User: The target is a DivIVA domain-containing protein from Saccharothrix.

Target sequence: MSFTSHAGKVRDPTLPHAHRVSALKSCVQLYHPLGFQETLEFLRTTAGRFERDENALLAALEVLEQSRAAWQAAVAEYAERRRAEKRAGSRVPREPNPYRPTRWYG

Starting nanobody, numbered sequentially along the chain: QVKLEESGGGLVQAGGSLRLSCAASERISGTYAMAWFRQAPGAEREFVAVIFWRTGRTYYADSVKGRFTISRDNAKVTVYLQMNNLKREDTAVYFCAVLVFSPGGYYGEIYIYWGQGTQVTVSS

Reply: Every structure and binding outcome described here comes from computation, not from experiment.

User: What does the mutation P103L do to the binder?

Reply: P103L comes out behind the starting design in the prediction. Pro103, in the binder's CDR3 loop, rests against target Ala70, Ala74 and Tyr99. With leucine there, the binder cannot be placed reliably, so its new contacts are unknown. Proline's compact, rigid ring may help shape the loop.

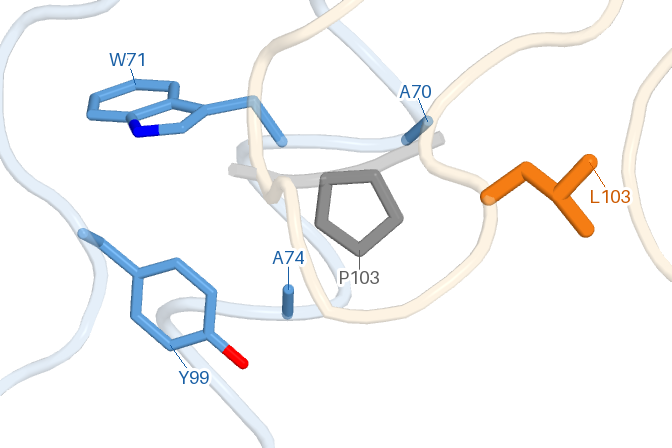
P103L is laid onto the earlier pose, with the old side chain gray, the new one orange, and target Ala70, Trp71, Ala74 and Tyr99 blue. Here and below, any dashes link polar atoms that lie close in one sampled model; the text counts only contacts that most of the models share.

User: What about Y59R, G104P and Y107D together?

Reply: This variant falls far behind the starting design in the prediction. Binder Tyr59, in CDR2, lies against target Leu58, Ala59 and Glu62 and hydrogen-bonds to that glutamate. In CDR3, Tyr107 meets target Tyr31, His32 and Pro33, while binder Gly104 only grazes the surface. No dependable pose emerges for the variant. Replacing aromatic rings with charges could be costly, as could stiffening the loop, but the effects cannot be separated.

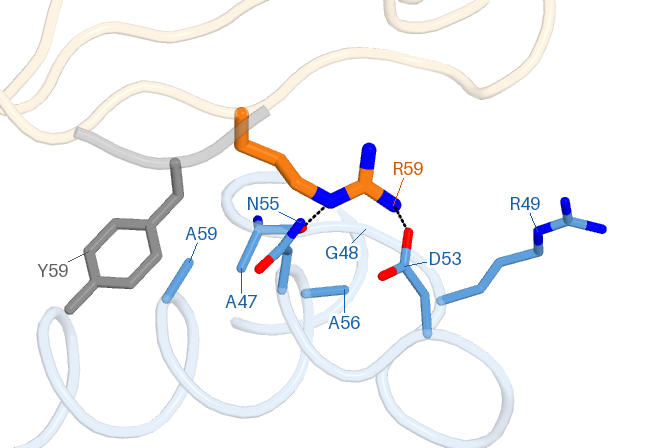
Y59R is shown with target residues including Asp53, Asn55 and Ala59.

User: How do T31R and I112R fare?

Reply: The pair comes out ahead in the prediction, giving a new best design so far. In CDR1, Thr31 simply touches target Gln66, whereas Arg31 hydrogen-bonds to it and reaches Ala69 and Ala70. In CDR3, Arg112 keeps isoleucine's contact with target Phe42 and adds hydrogen bonds to Thr45 and Thr46. Arginine's long stem and polar tip seem to suit both helical patches, though neither mutation is tested alone. Elsewhere, binder Thr55 gains a hydrogen bond to target Glu62.

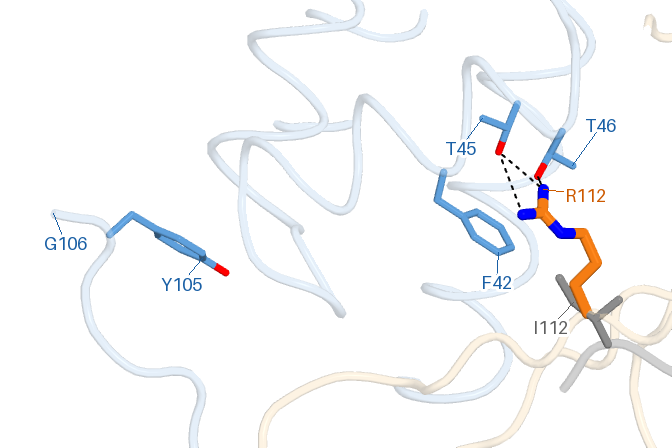
I112R is shown with target Phe42, Thr45 and Thr46.

User: With those arginines carried forward, what does G108H do?

Reply: The prediction puts G108H behind the best design so far. The backbone of Gly108, in CDR3, hydrogen-bonds to target Tyr31. Histidine gives up that bond and leans on target Trp71. Binder Tyr106 also loses its backbone hydrogen bond to Trp71, and binder Tyr107 leaves target Tyr31. The new packing apparently fails to compensate in this version of the loop.

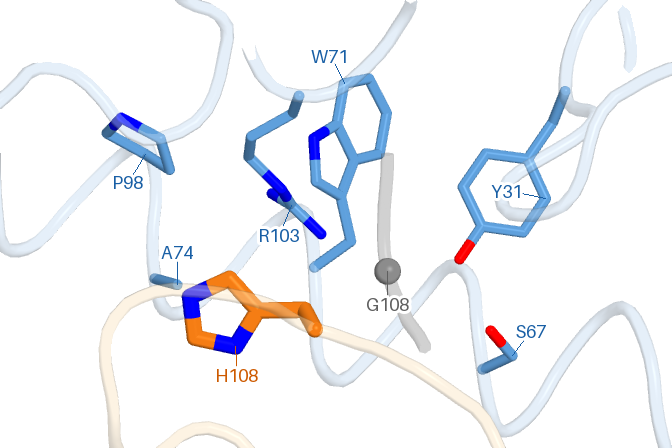
G108H is shown with target residues including Tyr31, Ser67 and Trp71.

User: And S102G?

Reply: S102G comes out about level in the prediction and is not kept. Serine and glycine at this CDR3 position both just brush target Ala70, and neighboring binder tyrosines trade a few contacts. The serine hydroxyl probably contributes little.

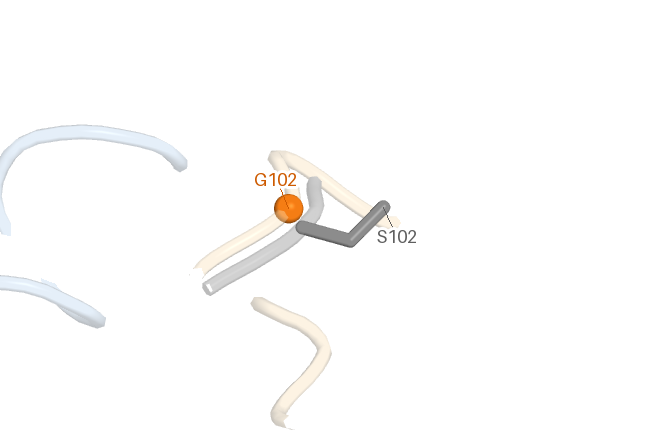
S102G is shown with no target residue near enough to draw.

User: What happens with R57N?

Reply: R57N moves ahead in the prediction and joins the best design so far. Arg57, in CDR2, forms a salt bridge with target Glu62, and Asn57 stays against that residue with a hydrogen bond instead. A short, neutral partner may fit better here. The contacts do not fully explain the gain, however, since some are lost elsewhere, including the bond from binder Arg112 to target Thr45.

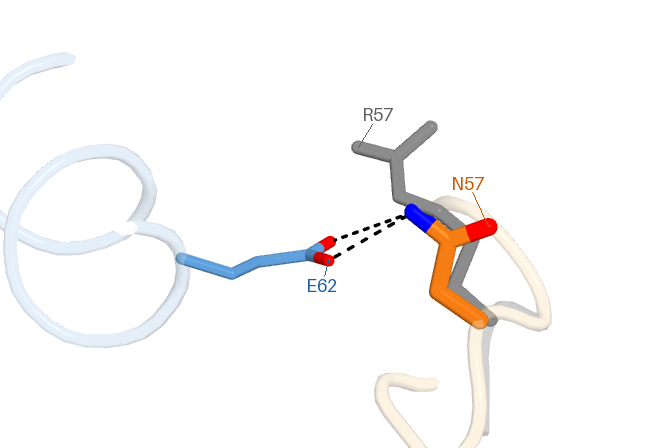
R57N is shown with target Glu62.

User: What does G108H do now that Asn57 is present?

Reply: It again comes out behind in the prediction. The backbone bond from binder Gly108 to target Tyr31 disappears, and this time histidine finds no lasting partner. Binder Tyr106 loses its bond to target Trp71, and binder Tyr107 parts from target Tyr31 and His32, suggesting that the added side chain disturbs its neighbors.

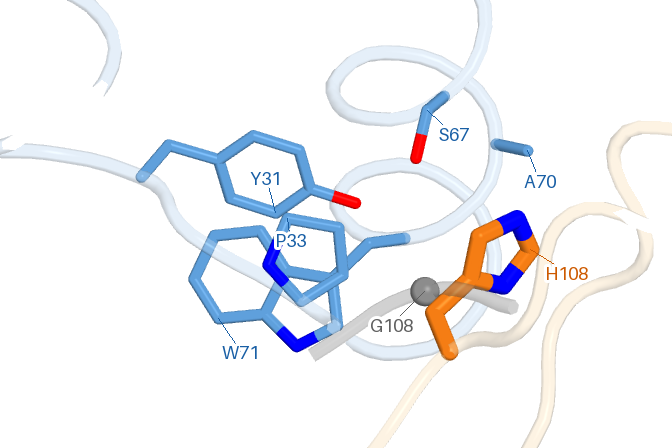
G108H is shown with target residues including Tyr31, Pro33 and Trp71.

User: How about G105I, G108H and E109F together?

Reply: In the prediction, this CDR3 variant comes out ahead, and all three mutations are carried forward. Binder Glu109 hardly reaches target Ser67, but Phe109 makes a backbone hydrogen bond to it and nestles against target Ala70, Trp71, Ala74 and Tyr99. Binder His108 exchanges glycine's bond to target Tyr31 for contact with Leu34. Binder Ile105 has no steady partner, where glycine made only glancing contacts. The pose shifts, bringing binder Tyr107 onto target Pro98 and Tyr99 and restoring the bond from binder Arg112 to target Thr45.

An aromatic ring on this largely nonpolar patch is a plausible explanation, but no variant isolates E109F. G108H, unfavorable alone, is at least tolerated in this company.

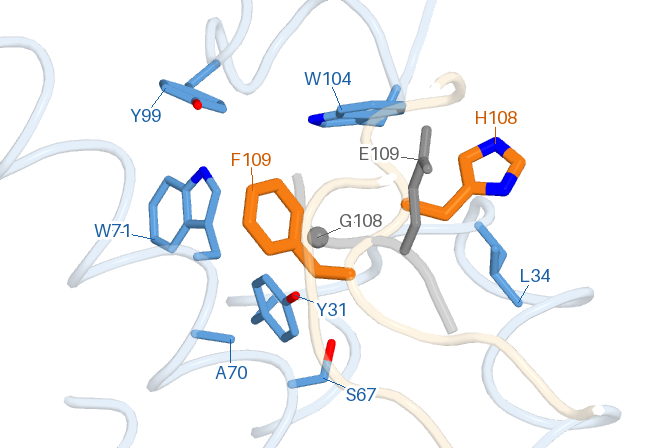
E109F and G108H are shown with target residues including Leu34, Ser67, Trp71 and Tyr99.

User: What comes of Y59F with F101N?

Reply: The pair lands far behind the best design so far in the prediction. Y59F removes the binder hydroxyl that can bond to target Glu62. F101N puts a small polar group in place of a CDR3 ring covering target Val63, Gln66 and Ser67. The resulting pose is uncertain, and either loss could be responsible.

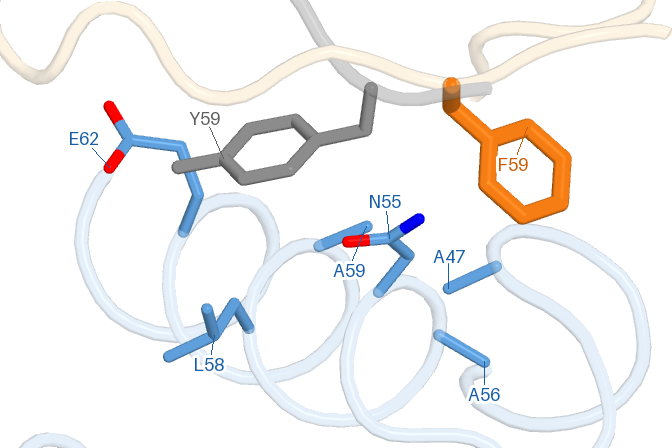
Y59F is shown with target residues including Leu58, Ala59 and Glu62.

User: And F52H, Y59K and Y107N?

Reply: These come out far behind in the prediction too. Phe52, in CDR2, normally covers target Glu62, Val63 and Gln66, with binder Tyr59 on the same helix and binder Tyr107 against target Pro98 and Tyr99. The variant has no trustworthy placement, perhaps because the more polar replacements sacrifice too much aromatic packing.

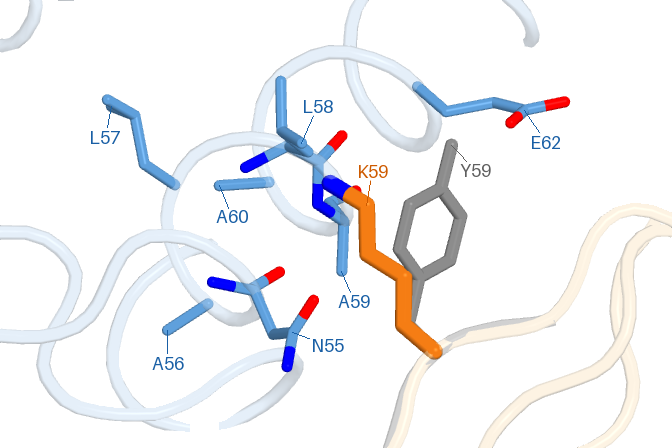
Y59K is laid onto the earlier pose near target Leu58, Ala59 and Glu62.

User: What about P103S, F109L and R112I?

Reply: The prediction leaves this variant far behind. Binder Pro103 no longer has a steady target contact, though it may still shape CDR3. Leucine offers less surface than binder Phe109 to the patch around target Trp71, and isoleucine cannot reproduce arginine's side-chain bonds to target Thr45 and Thr46. These remain possible causes, since the new pose is unreliable.

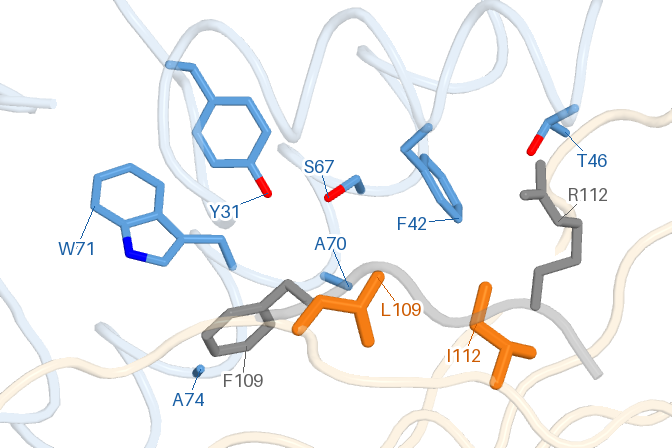
F109L and R112I are shown with target residues including Phe42, Thr46 and Trp71.

User: How does T55L with R112Y compare?

Reply: It comes out far behind the best design so far in the prediction. In CDR2, Leu55 loses threonine's hydrogen bond to target Glu62 and finds no stable contact. Binder Tyr112 still touches target Phe42 and Thr46, but the bonds to Thr45 and Thr46 are gone. Binder Phe109 also slips off target Tyr99. Packing alone seems a poor substitute for these polar contacts, though each mutation's share is unknown.

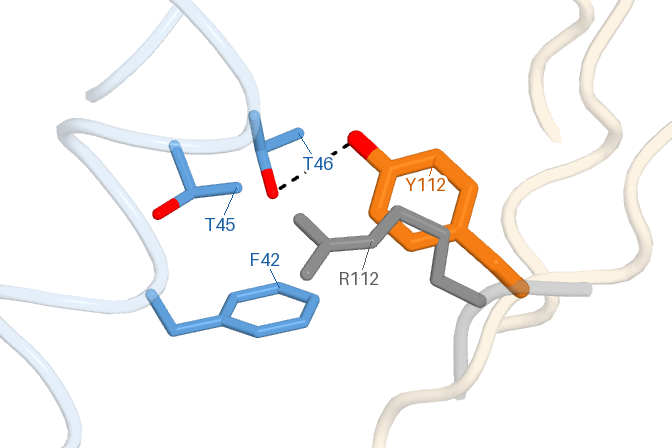
R112Y is shown with target Phe42, Thr45 and Thr46.

User: What do Y59V, P103I and F109N do?

Reply: Together they fall far behind in the prediction, with no convincing pose. Valine lacks the reach of binder Tyr59 and its hydroxyl for target Glu62, while asparagine seems ill suited to the nonpolar target patch under binder Phe109. Replacing binder Pro103 removes no steady contact but could alter the loop.

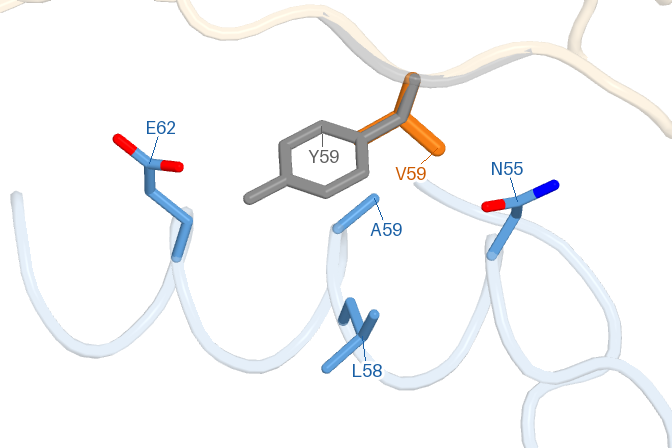
Y59V is laid onto the earlier pose near target Asn55, Leu58, Ala59 and Glu62.

User: And R31V on its own?

Reply: R31V comes out far behind in the prediction. Binder Arg31 hydrogen-bonds to target Gln66 and stretches along Ala69 and Ala70. The variant cannot be positioned with confidence, but short, branched valine has no side-chain hydrogen bond to offer. Since the similarly sized threonine allows a pose in the starting design, polarity may matter as well as reach.

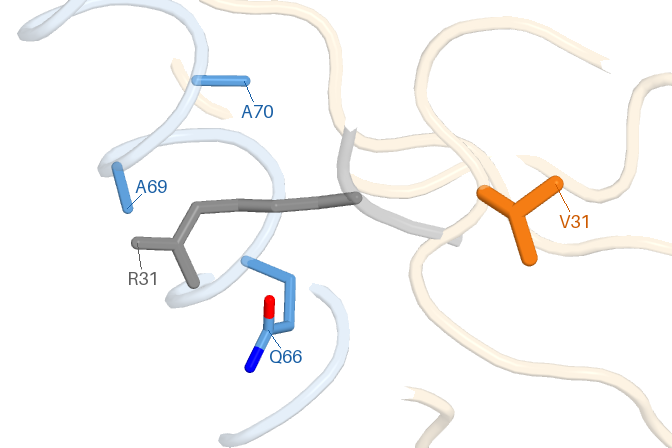
R31V is laid onto the earlier pose near target Gln66, Ala69 and Ala70.

User: What is the result of Y59R with Y111F?

Reply: The prediction places the pair far behind, leaving the new contacts unresolved. Tyr111, in CDR3, only skims target Phe42, whereas binder Tyr59 both packs and hydrogen-bonds at target Glu62. That makes Y59R the likelier cause, although Tyr111 could have a structural role.

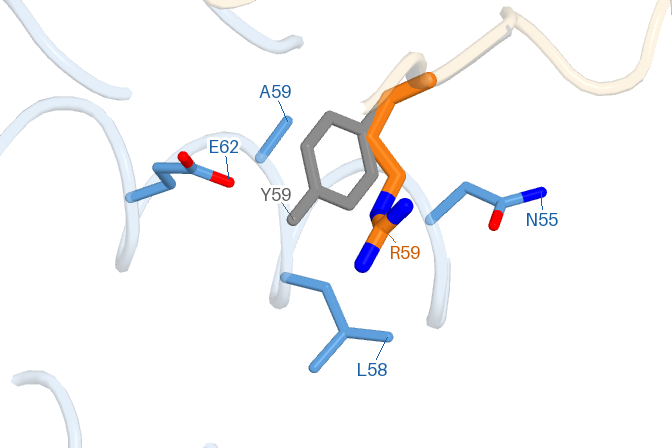
Y59R is laid onto the earlier pose near target Asn55, Leu58, Ala59 and Glu62.

User: How about F52D, F101L and Y106F?

Reply: This variant comes out far behind the best design so far in the prediction. Binder Phe52 and Phe101 both cover target Val63 and Gln66, while binder Tyr106 by now has no persistent contact. No reliable pose is found. Aspartate might be repelled by target Glu62, and leucine may cover the helix less well than a ring.

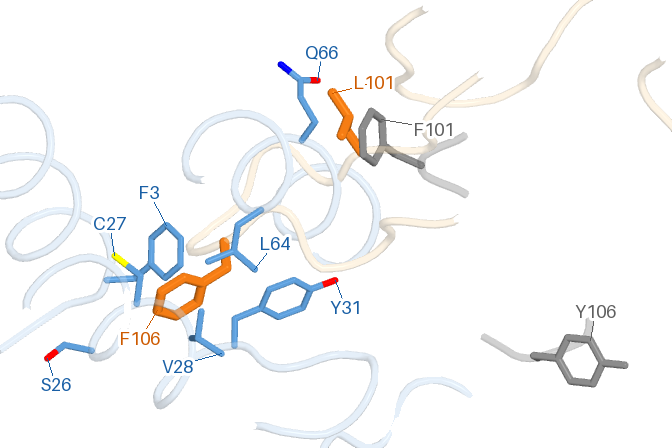
Y106F and F101L are laid onto the earlier pose with target residues including Tyr31, Leu64 and Gln66.

User: Which design is best overall?

Reply: It is the one carrying T31R, R57N, G105I, G108H, E109F and I112R, which comes out far ahead of the start in the prediction and has a confidently modelled interface.

Its sequence: QVKLEESGGGLVQAGGSLRLSCAASERISGRYAMAWFRQAPGAEREFVAVIFWRTGNTYYADSVKGRFTISRDNAKVTVYLQMNNLKREDTAVYFCAVLVFSPGIYYHFIYRYWGQGTQVTVSS

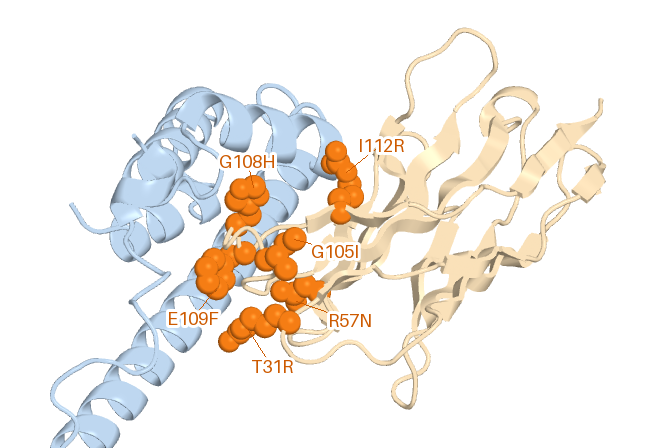
The whole final complex is shown with the target pale blue, the binder pale orange and the side chains that differ from the start as orange spheres.

User: What does this target want from a binder?

Reply: The predictions favor aromatic side chains along the target helix from Leu58 to Ala74, supplied by binder Tyr59, Phe52, Phe101 and Phe109. Around them, they favor hydrogen-bonding partners: neutral Thr55, Asn57 and Tyr59 for target Glu62, a long Arg31 for target Gln66, and Arg112 for target Thr45 and Thr46. Binder Ile110 adds nonpolar contact with target Pro33, Leu34 and Phe42, as do framework Phe37 and Phe47 with target Thr46 and Ala47.

In the binder, the predictions disfavor valine at 31, histidine at 108 without the accompanying loop mutations, and combinations that strip away the central rings or the hydrogen bonds at 55 and 112. Every variant replacing Tyr59 falls far behind, though always alongside other mutations, so keeping both its ring and its hydroxyl is the choice the predictions best support.